Q: The site on this target, a thioredoxin domain-containing protein from Comamonadaceae, features a tryptophan just ahead of a pair of cysteines. The binder is a nanobody, numbered sequentially along its chain.

Target: MANASAIEPTVRVVCLCASWCGVCRDFVSQYQETMRATPSVVFDWYDIEDDVERLGDVDVESFPCILIGVQGEPVFFGPITPNRGSLELLIQRAPNMTPLPQSQVDRDRLETILRIK

Starting nanobody: QVQLVESGGGLVQTGDSLRLSCAASGRTFSIKNMGWFRQAPGKERELVAAIWSNGRHTYYADFAKGRFTISRDNAKNMLYLRMSSLKPEDTAVYYCAATTSSNTLRREERYGYWGQGTQVTVSS

A model of the two together, with the target as the first chain:
């Protein structure tokens, strides 16, 4: 078959945060460093309040909240320890993660977020 | 379906402290975030402070930082605003507000439930 070339899964990382949250403000530099170190990954950052028209009303328990998609399928959604190492480890694991189940609360919303732009 | 009733307002002197309370009733399980807003005569209503549904995050307007403390008691369906070092410019009607949106803390237009307000008057 002619599909011999290795195509890495497209990984997209979305950080859901808020400007009024101090942990989020402190995490920005760590996120930017991770982004620069991982040029093959698409990174987005949205403010859950300022960007609500684009995001919809997504239920975020605590910050920073990370959504990761692989080939447009959500594989992770939840809070992380706000440092580069935690984010890098999660990105590293993402291609091997099982997609979130179809019964996941808000799954359609998460898919929509992964398709913004 | 949700009613908010403020209490604790009144006439006080510069430098005094005052505690506002807001009792929520009705379908209170749908309430997420809550906040206090105020409106002085001739001015637009403005956010004073807001608090996340679980109490872990708060937001304060600049004029309120260091003087006002927002808190909530979810078991009693109460919201509080402790105001200290009150100044004449704090004179306003204070409104309790609530939203069912988990995304909203600061945006006034997303608050769907409002109390009738309680007057706070600070004399010099």
């Amino acid at each position: 078959m002619a599909n011999a070339s290795a195509i890495e899964p497209t990984v997209r990382v979305v950080c859901l945060c808020a400007s009024w949250c101090g942990v989020c403000r402190d995490f920005v530099s760590q996120y930017q460093e991770t982004m620069r170190a991982t040029p093959s990954v698409v990174f987005d950052w949205y403010d859950i309040e300022d960007d609500v028209e684009r995001l919809g009303d997504v239920d975020v328990e605590s910050f920073p909240c990370i959504l990761i998609g692989v080939q447009g399928e959500p594989v992770f959604f939840g809070p992380i320890t706000p440092n580069r190492g935690s984010l890098e480890l999660l990105i590293q694991r993402a291609p091997n993660m099982t997609p979130l189940p179809q019964s996941q609360v808000d799954r359609d919303r998460l898919e929509t977020i992964l398709r913004i732009k | 379906q949700v009613q908010l009733v403020e209490s604790g307002g009144g006439l006080v002197q510069t430098g005094d402290s005052l505690r506002l309370s807001c009792a929520a009733s009705g379908r209170t399980f749908s309430i997420k975030n809550m906040g206090w807003f105020r409106q002085a005569p001739g001015k637009e209503r403005e956010l004073v402070a807001a608090i996340w549904s679980n109490g872990r995050h708060t937001y304060y307007a600049d004029f309120a930082k260091g003087r006002f403390t927002i808190s909530r008691d979810n078991a009693k369906n109460m919201l509080y605003l402790r105001m200290s070092s009150l100044k004449p410019e704090d004179t306003a009607v204070y409104y309790c507000a609530a939203t069912t949106s988990s995304n909203t803390l600061r945006r006034e237009e997303r608050y769907g439930y409002w109390g009738q307000g309680t007057q706070v008057t600070v004399s010099s």

How do they meet?

A: Every structure and binding outcome here is computed from a modelled interface, not measured. The target's Trp20 lies against the nanobody's Trp52, His57 and Tyr59 in CDR2, and Leu105 and Arg106 in CDR3. CDR3 also reaches the target's acidic Glu49, Asp50, Glu53, Asp57 and Asp59.

Q: What does Leu105Phe do to the nanobody?

A: Predicted affinity is essentially unchanged. Like leucine, phenylalanine rests on the target's Trp20 and hydrogen-bonds to Glu49 through its backbone. The starting sequence remains the working design.

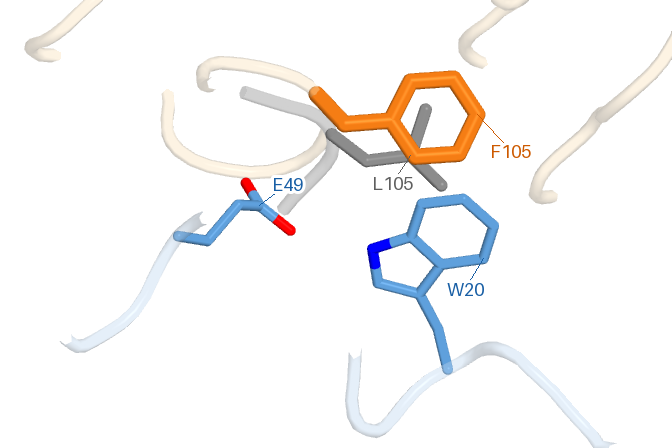
Leu105Phe beside Trp20 and Glu49, with the old side chain gray, the new one orange and target residues blue. The close-ups each come from a single predicted structure, whose polar contacts are dashed; a bond that most other predictions lack is treated as absent in the text.

Q: And Thr104Arg/Leu105Asn?

A: The modelled interface deteriorates sharply, and no reliable pose emerges. Thr104 only grazes the target's Glu49, while Leu105 covers Trp20. Losing that hydrophobic cover may hurt, but the mutations cannot be judged separately.

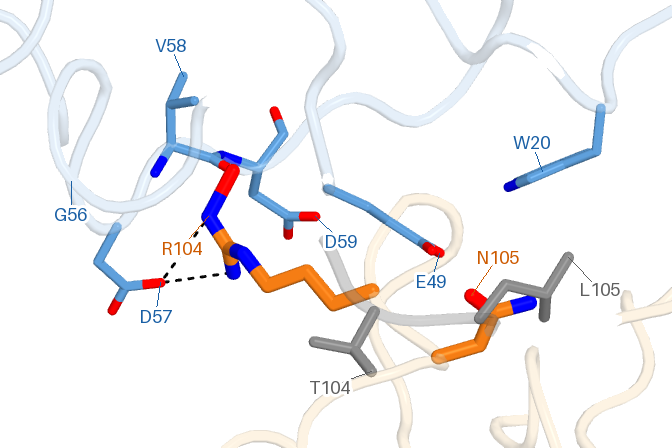
Thr104Arg/Leu105Asn near the target's Trp20, Glu49 and Asp57.

Q: What about Ser102Glu/Leu105Trp?

A: This mutant underperforms badly in silico, with its placement uncertain. Ser102 sits by the target's Asp57 and Asp59, which could repel glutamate, and tryptophan may crowd Trp20. Either could be responsible.

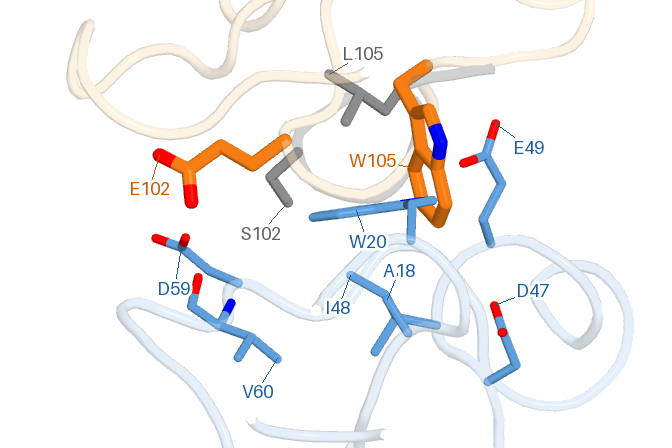
Ser102Glu/Leu105Trp laid onto the earlier pose, near the target's Trp20, Glu49 and Asp59.

Q: How does Arg106Phe fare?

A: Predicted affinity decreases steeply, leaving no dependable pose. Arg106 lies against the target's Trp20 and forms a salt bridge with Asp50. Phenylalanine offers packing surface but no charge.

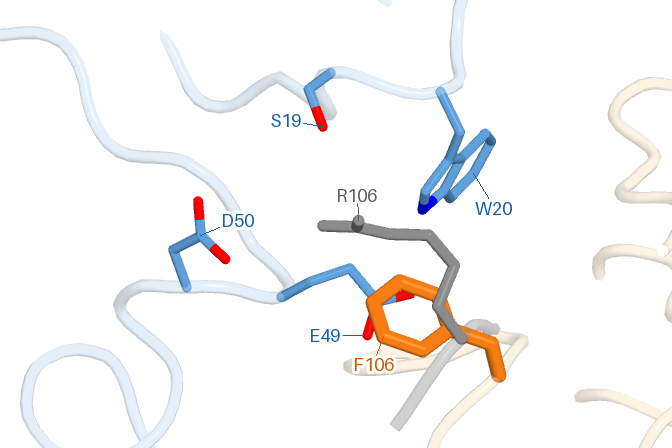
Arg106Phe near the target's Trp20, Glu49 and Asp50.

Q: And Arg106His?

A: It also underperforms heavily in silico, without a settled pose. Histidine is shorter and mostly neutral, so both replacements suggest that this spot suits arginine's reach and positive charge.

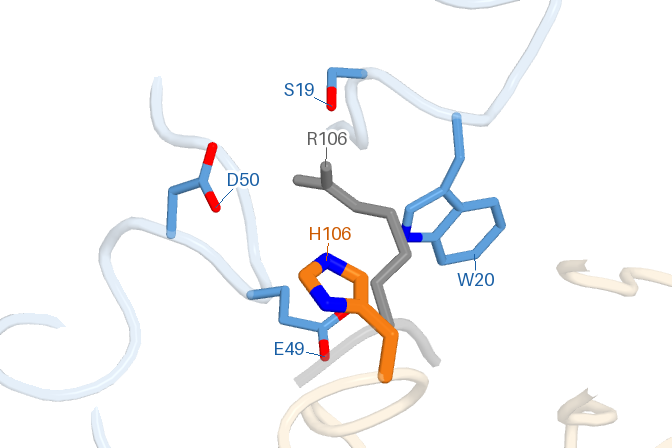
Arg106His beside the target's Ser19, Trp20 and Asp50.

Q: What happens with Thr104Asp?

A: The modelled interface deteriorates, and the pose is uncertain. Threonine makes little contact, but aspartate would put a negative charge near the target's Glu49, so repulsion is plausible.

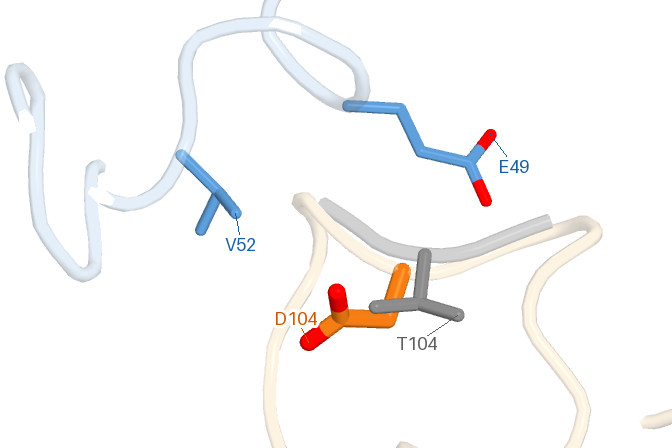
Thr104Asp near the target's Glu49 and Val52.

Q: What about Ser53Lys/Asn103Ser?

A: Predicted affinity increases, and this becomes the working design. In CDR2, Ser53 has no steady partner, whereas lysine forms salt bridges with the target's Asp59 and Glu61. Ser103 gives up asparagine's hydrogen bonds to the backbone of Ile48, Gly56 and Val58 but bonds to Asp57. The nanobody's Trp52 gains hydrogen bonds to the backbone of Val60 and Glu61, while its Arg107 loses a salt bridge with Glu53. Complementary charge is an appealing explanation, though neither mutation can claim the gain alone.

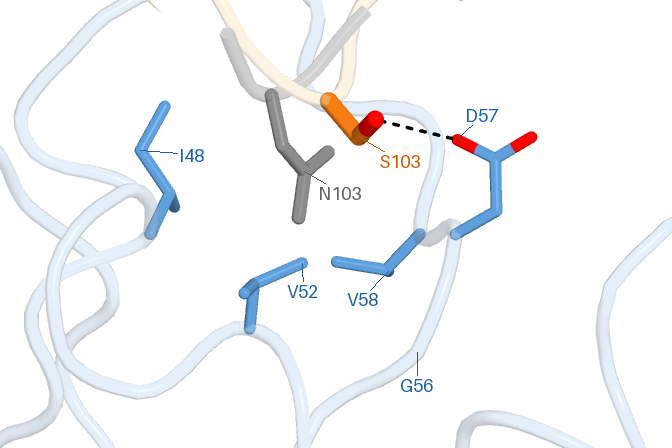
The Asn103Ser mutation near the target's Ile48, Gly56, Asp57 and Val58.

Q: On that background, what does His57Thr do?

A: It underperforms the working design in silico. Histidine here touches the target's Trp20 and Phe63 and hydrogen-bonds to Ser62. Threonine retains only Trp20, suggesting that it is too small to span this patch.

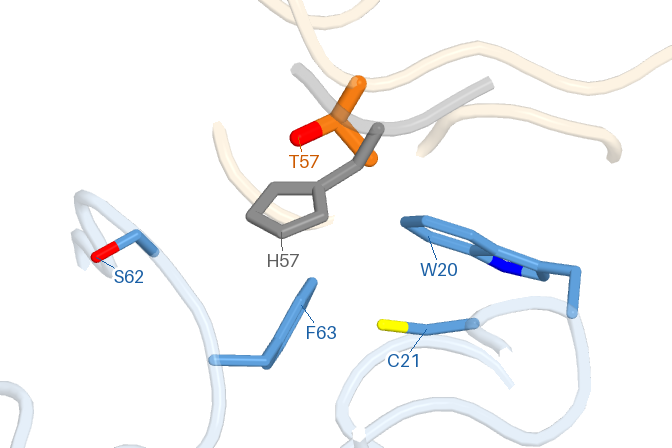
His57Thr beside the target's Trp20, Ser62 and Phe63.

Q: And Tyr59Gln?

A: Predicted affinity decreases. Glutamine still meets the target's Trp20, but the nanobody's Asn54 and His57 lose their hydrogen bonds to Ser62. The aromatic ring may help hold CDR2 in position.

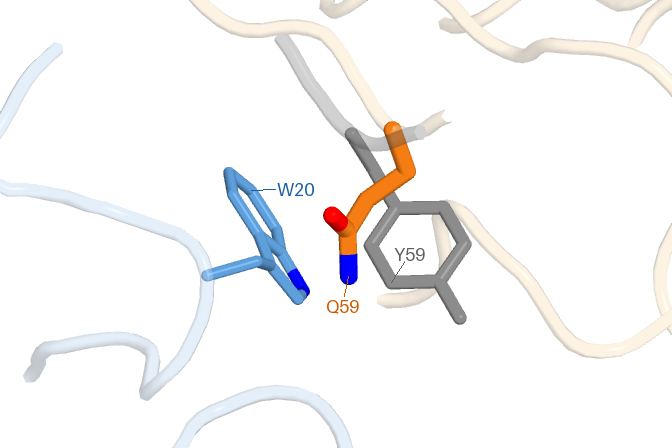
Tyr59Gln against the target's Trp20.

Q: How does Ser103Arg fare?

A: The modelled interface deteriorates greatly. Arginine trades the target's Asp57 for contact with Val52 and the backbone of Ile48 and Gly56. Meanwhile, the nanobody's Trp52 loses its hold on Ile48 and the backbone of Val60 and Glu61. The long side chain probably disturbs the neighboring fit, despite a charge that suits an acidic surface.

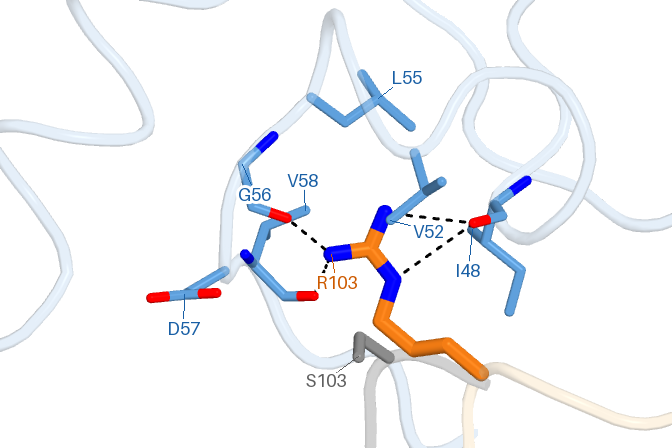
Ser103Arg among the target's Ile48, Val52, Gly56 and Asp57.

Q: What about Ser102Ala?

A: It outperforms the working design in silico and takes its place. Serine's hydrogen bond to the target's Asp59 gives way to simple packing, and the nanobody's Arg107 regains its salt bridge with Glu53. That hydrogen bond appears dispensable, and alanine may let CDR3 settle more comfortably.

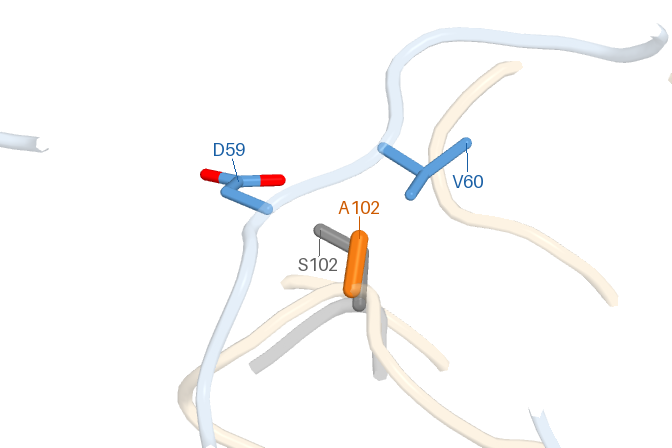
Ser102Ala beside the target's Asp59 and Val60.

Q: What does Leu105Phe do in this setting?

A: This time predicted affinity decreases. The contacts with the target's Trp20 and Glu49 persist, but the nanobody's Trp52 loses its packing on Val60, and Asn54 its bond to Ser62. A mutation's effect can evidently depend on its background.

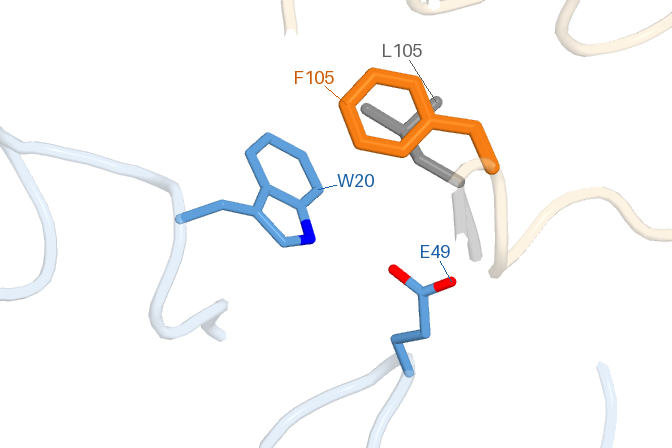
Leu105Phe in the updated design, beside the target's Trp20 and Glu49.

Q: And Arg107Ser?

A: Predicted affinity decreases dramatically. Arginine hydrogen-bonds to the backbone of the target's Glu49 and pairs with Glu53, whereas serine merely brushes Glu49 and Val52. The nanobody's Arg106 also comes off Trp20, so Arg107 probably anchors this stretch of CDR3.

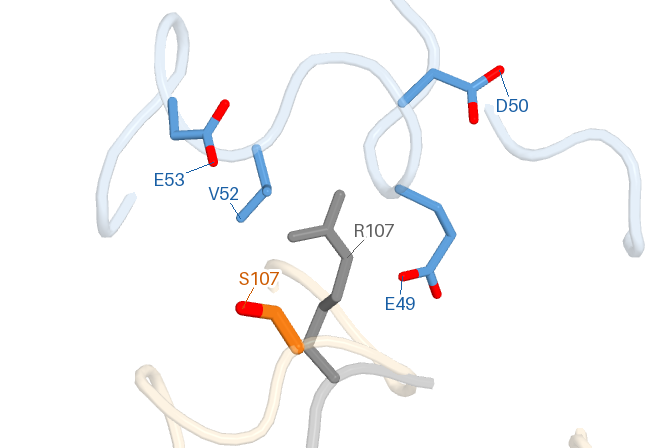
Arg107Ser near the target's Glu49, Val52 and Glu53.

Q: What comes of Leu105Thr?

A: The modelled interface deteriorates. Threonine adds a hydrogen bond to the target's Glu49 but leaves Trp20, and CDR2 loses hydrogen bonds to Ser62. The new polar contact apparently cannot make up for these losses.

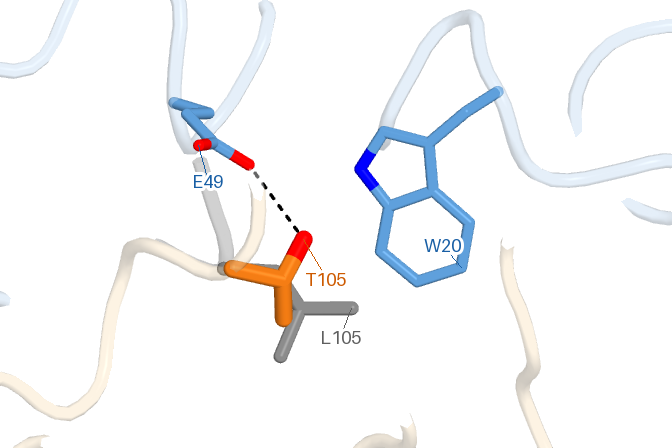
Leu105Thr near the target's Trp20 and Glu49.

Q: And Leu105Met?

A: This mutant underperforms in silico too. Methionine preserves leucine's contacts, although the nanobody's Lys53 swaps its salt bridge with Glu61 for a bond to the backbone of Val60, and Asn54 lets go of Ser62. Leucine's shape may fit best, but the local contacts do not explain why.

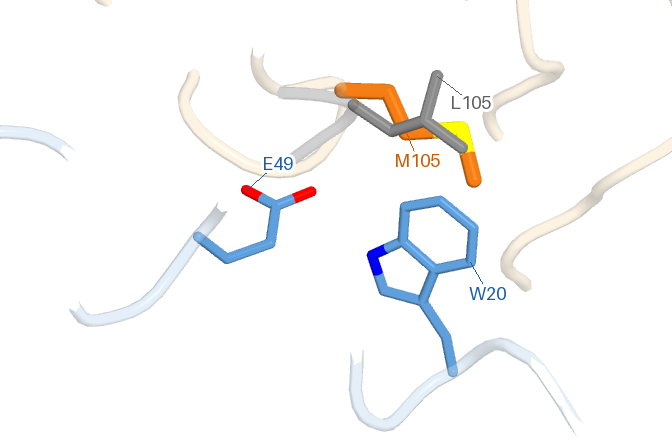
Leu105Met against the target's Trp20 and Glu49.

Q: What about Asn54Arg/Ser103Asn?

A: A large decrease in predicted affinity follows. In CDR2, Asn54 hydrogen-bonds to the target's Ser62 and the backbone of Glu61, while arginine only leans on Glu61. The restored Asn103 keeps contact with Asp57 and adds Ile48 and the backbone of Gly56. The lost CDR2 bonds may matter, but the blame cannot be apportioned.

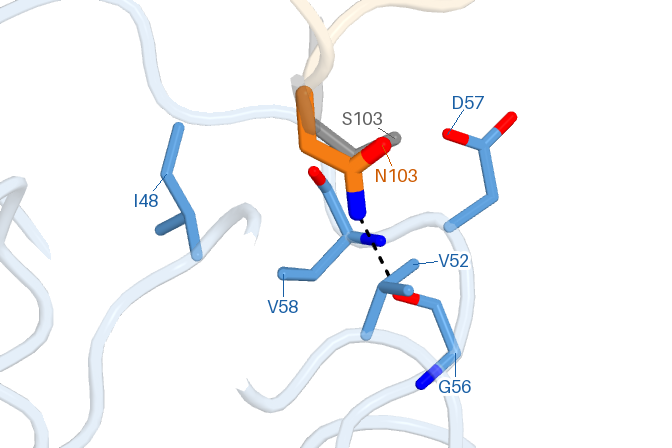
The Ser103Asn mutation near the target's Ile48, Gly56 and Asp57.

Q: How does His57Tyr fare?

A: The modelled interface improves, making this the working design. Tyrosine keeps histidine's contacts with the target's Trp20 and Phe63, packs against Cys21 and Ser62, and hydrogen-bonds to the backbone of Phe63 in place of Ser62. The nanobody's Arg106 also gains a bond to Ser19. Given the threonine result, a larger ring seems to fill this patch better.

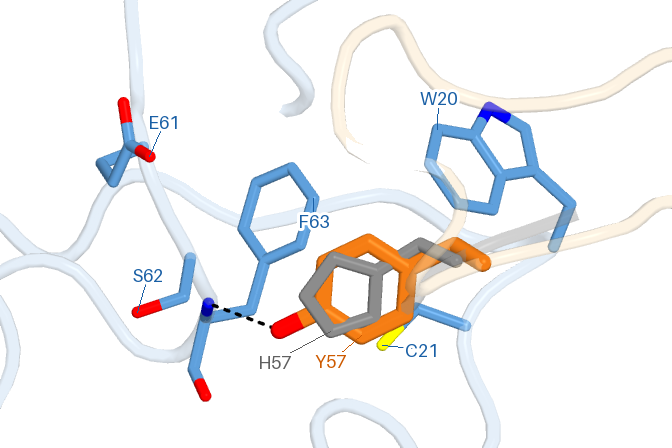
His57Tyr among the target's Trp20, Cys21, Ser62 and Phe63.

Q: Which design comes out best overall?

A: The one carrying Ser53Lys/His57Tyr/Ser102Ala/Asn103Ser. It far outperforms the start in silico, and its interface is modelled with confidence.

Its sequence: QVQLVESGGGLVQTGDSLRLSCAASGRTFSIKNMGWFRQAPGKERELVAAIWKNGRYTYYADFAKGRFTISRDNAKNMLYLRMSSLKPEDTAVYYCAATTSASTLRREERYGYWGQGTQVTVSS

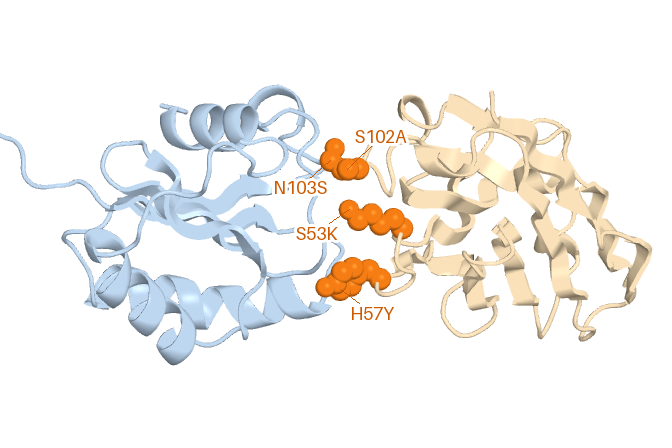
The final complex, with the target pale blue, the nanobody pale orange and the side chains that differ from the start as orange spheres.

Q: So what does this target want from a binder?

A: The predictions favor aromatic and hydrophobic cover around the target's Trp20, supplied by the nanobody's Trp52, Tyr57, Tyr59 and Leu105, with Trp52 and Tyr57 also reaching Phe63. They favor long, positive side chains at particular spots: Arg106 beside the target's Trp20 and Glu49, Arg107 toward Glu53 and, on less direct evidence, Lys53 toward Asp59. Small residues at binder positions 102 and 103 suit the stretch from Asp57 to Asp59, and Asn54 supplies hydrogen bonds to Glu61.

They argue against acidic residues near the target's carboxylates, a long side chain at binder position 103, smaller residues at 57 or 59, and replacing Leu105, Arg106 or Arg107.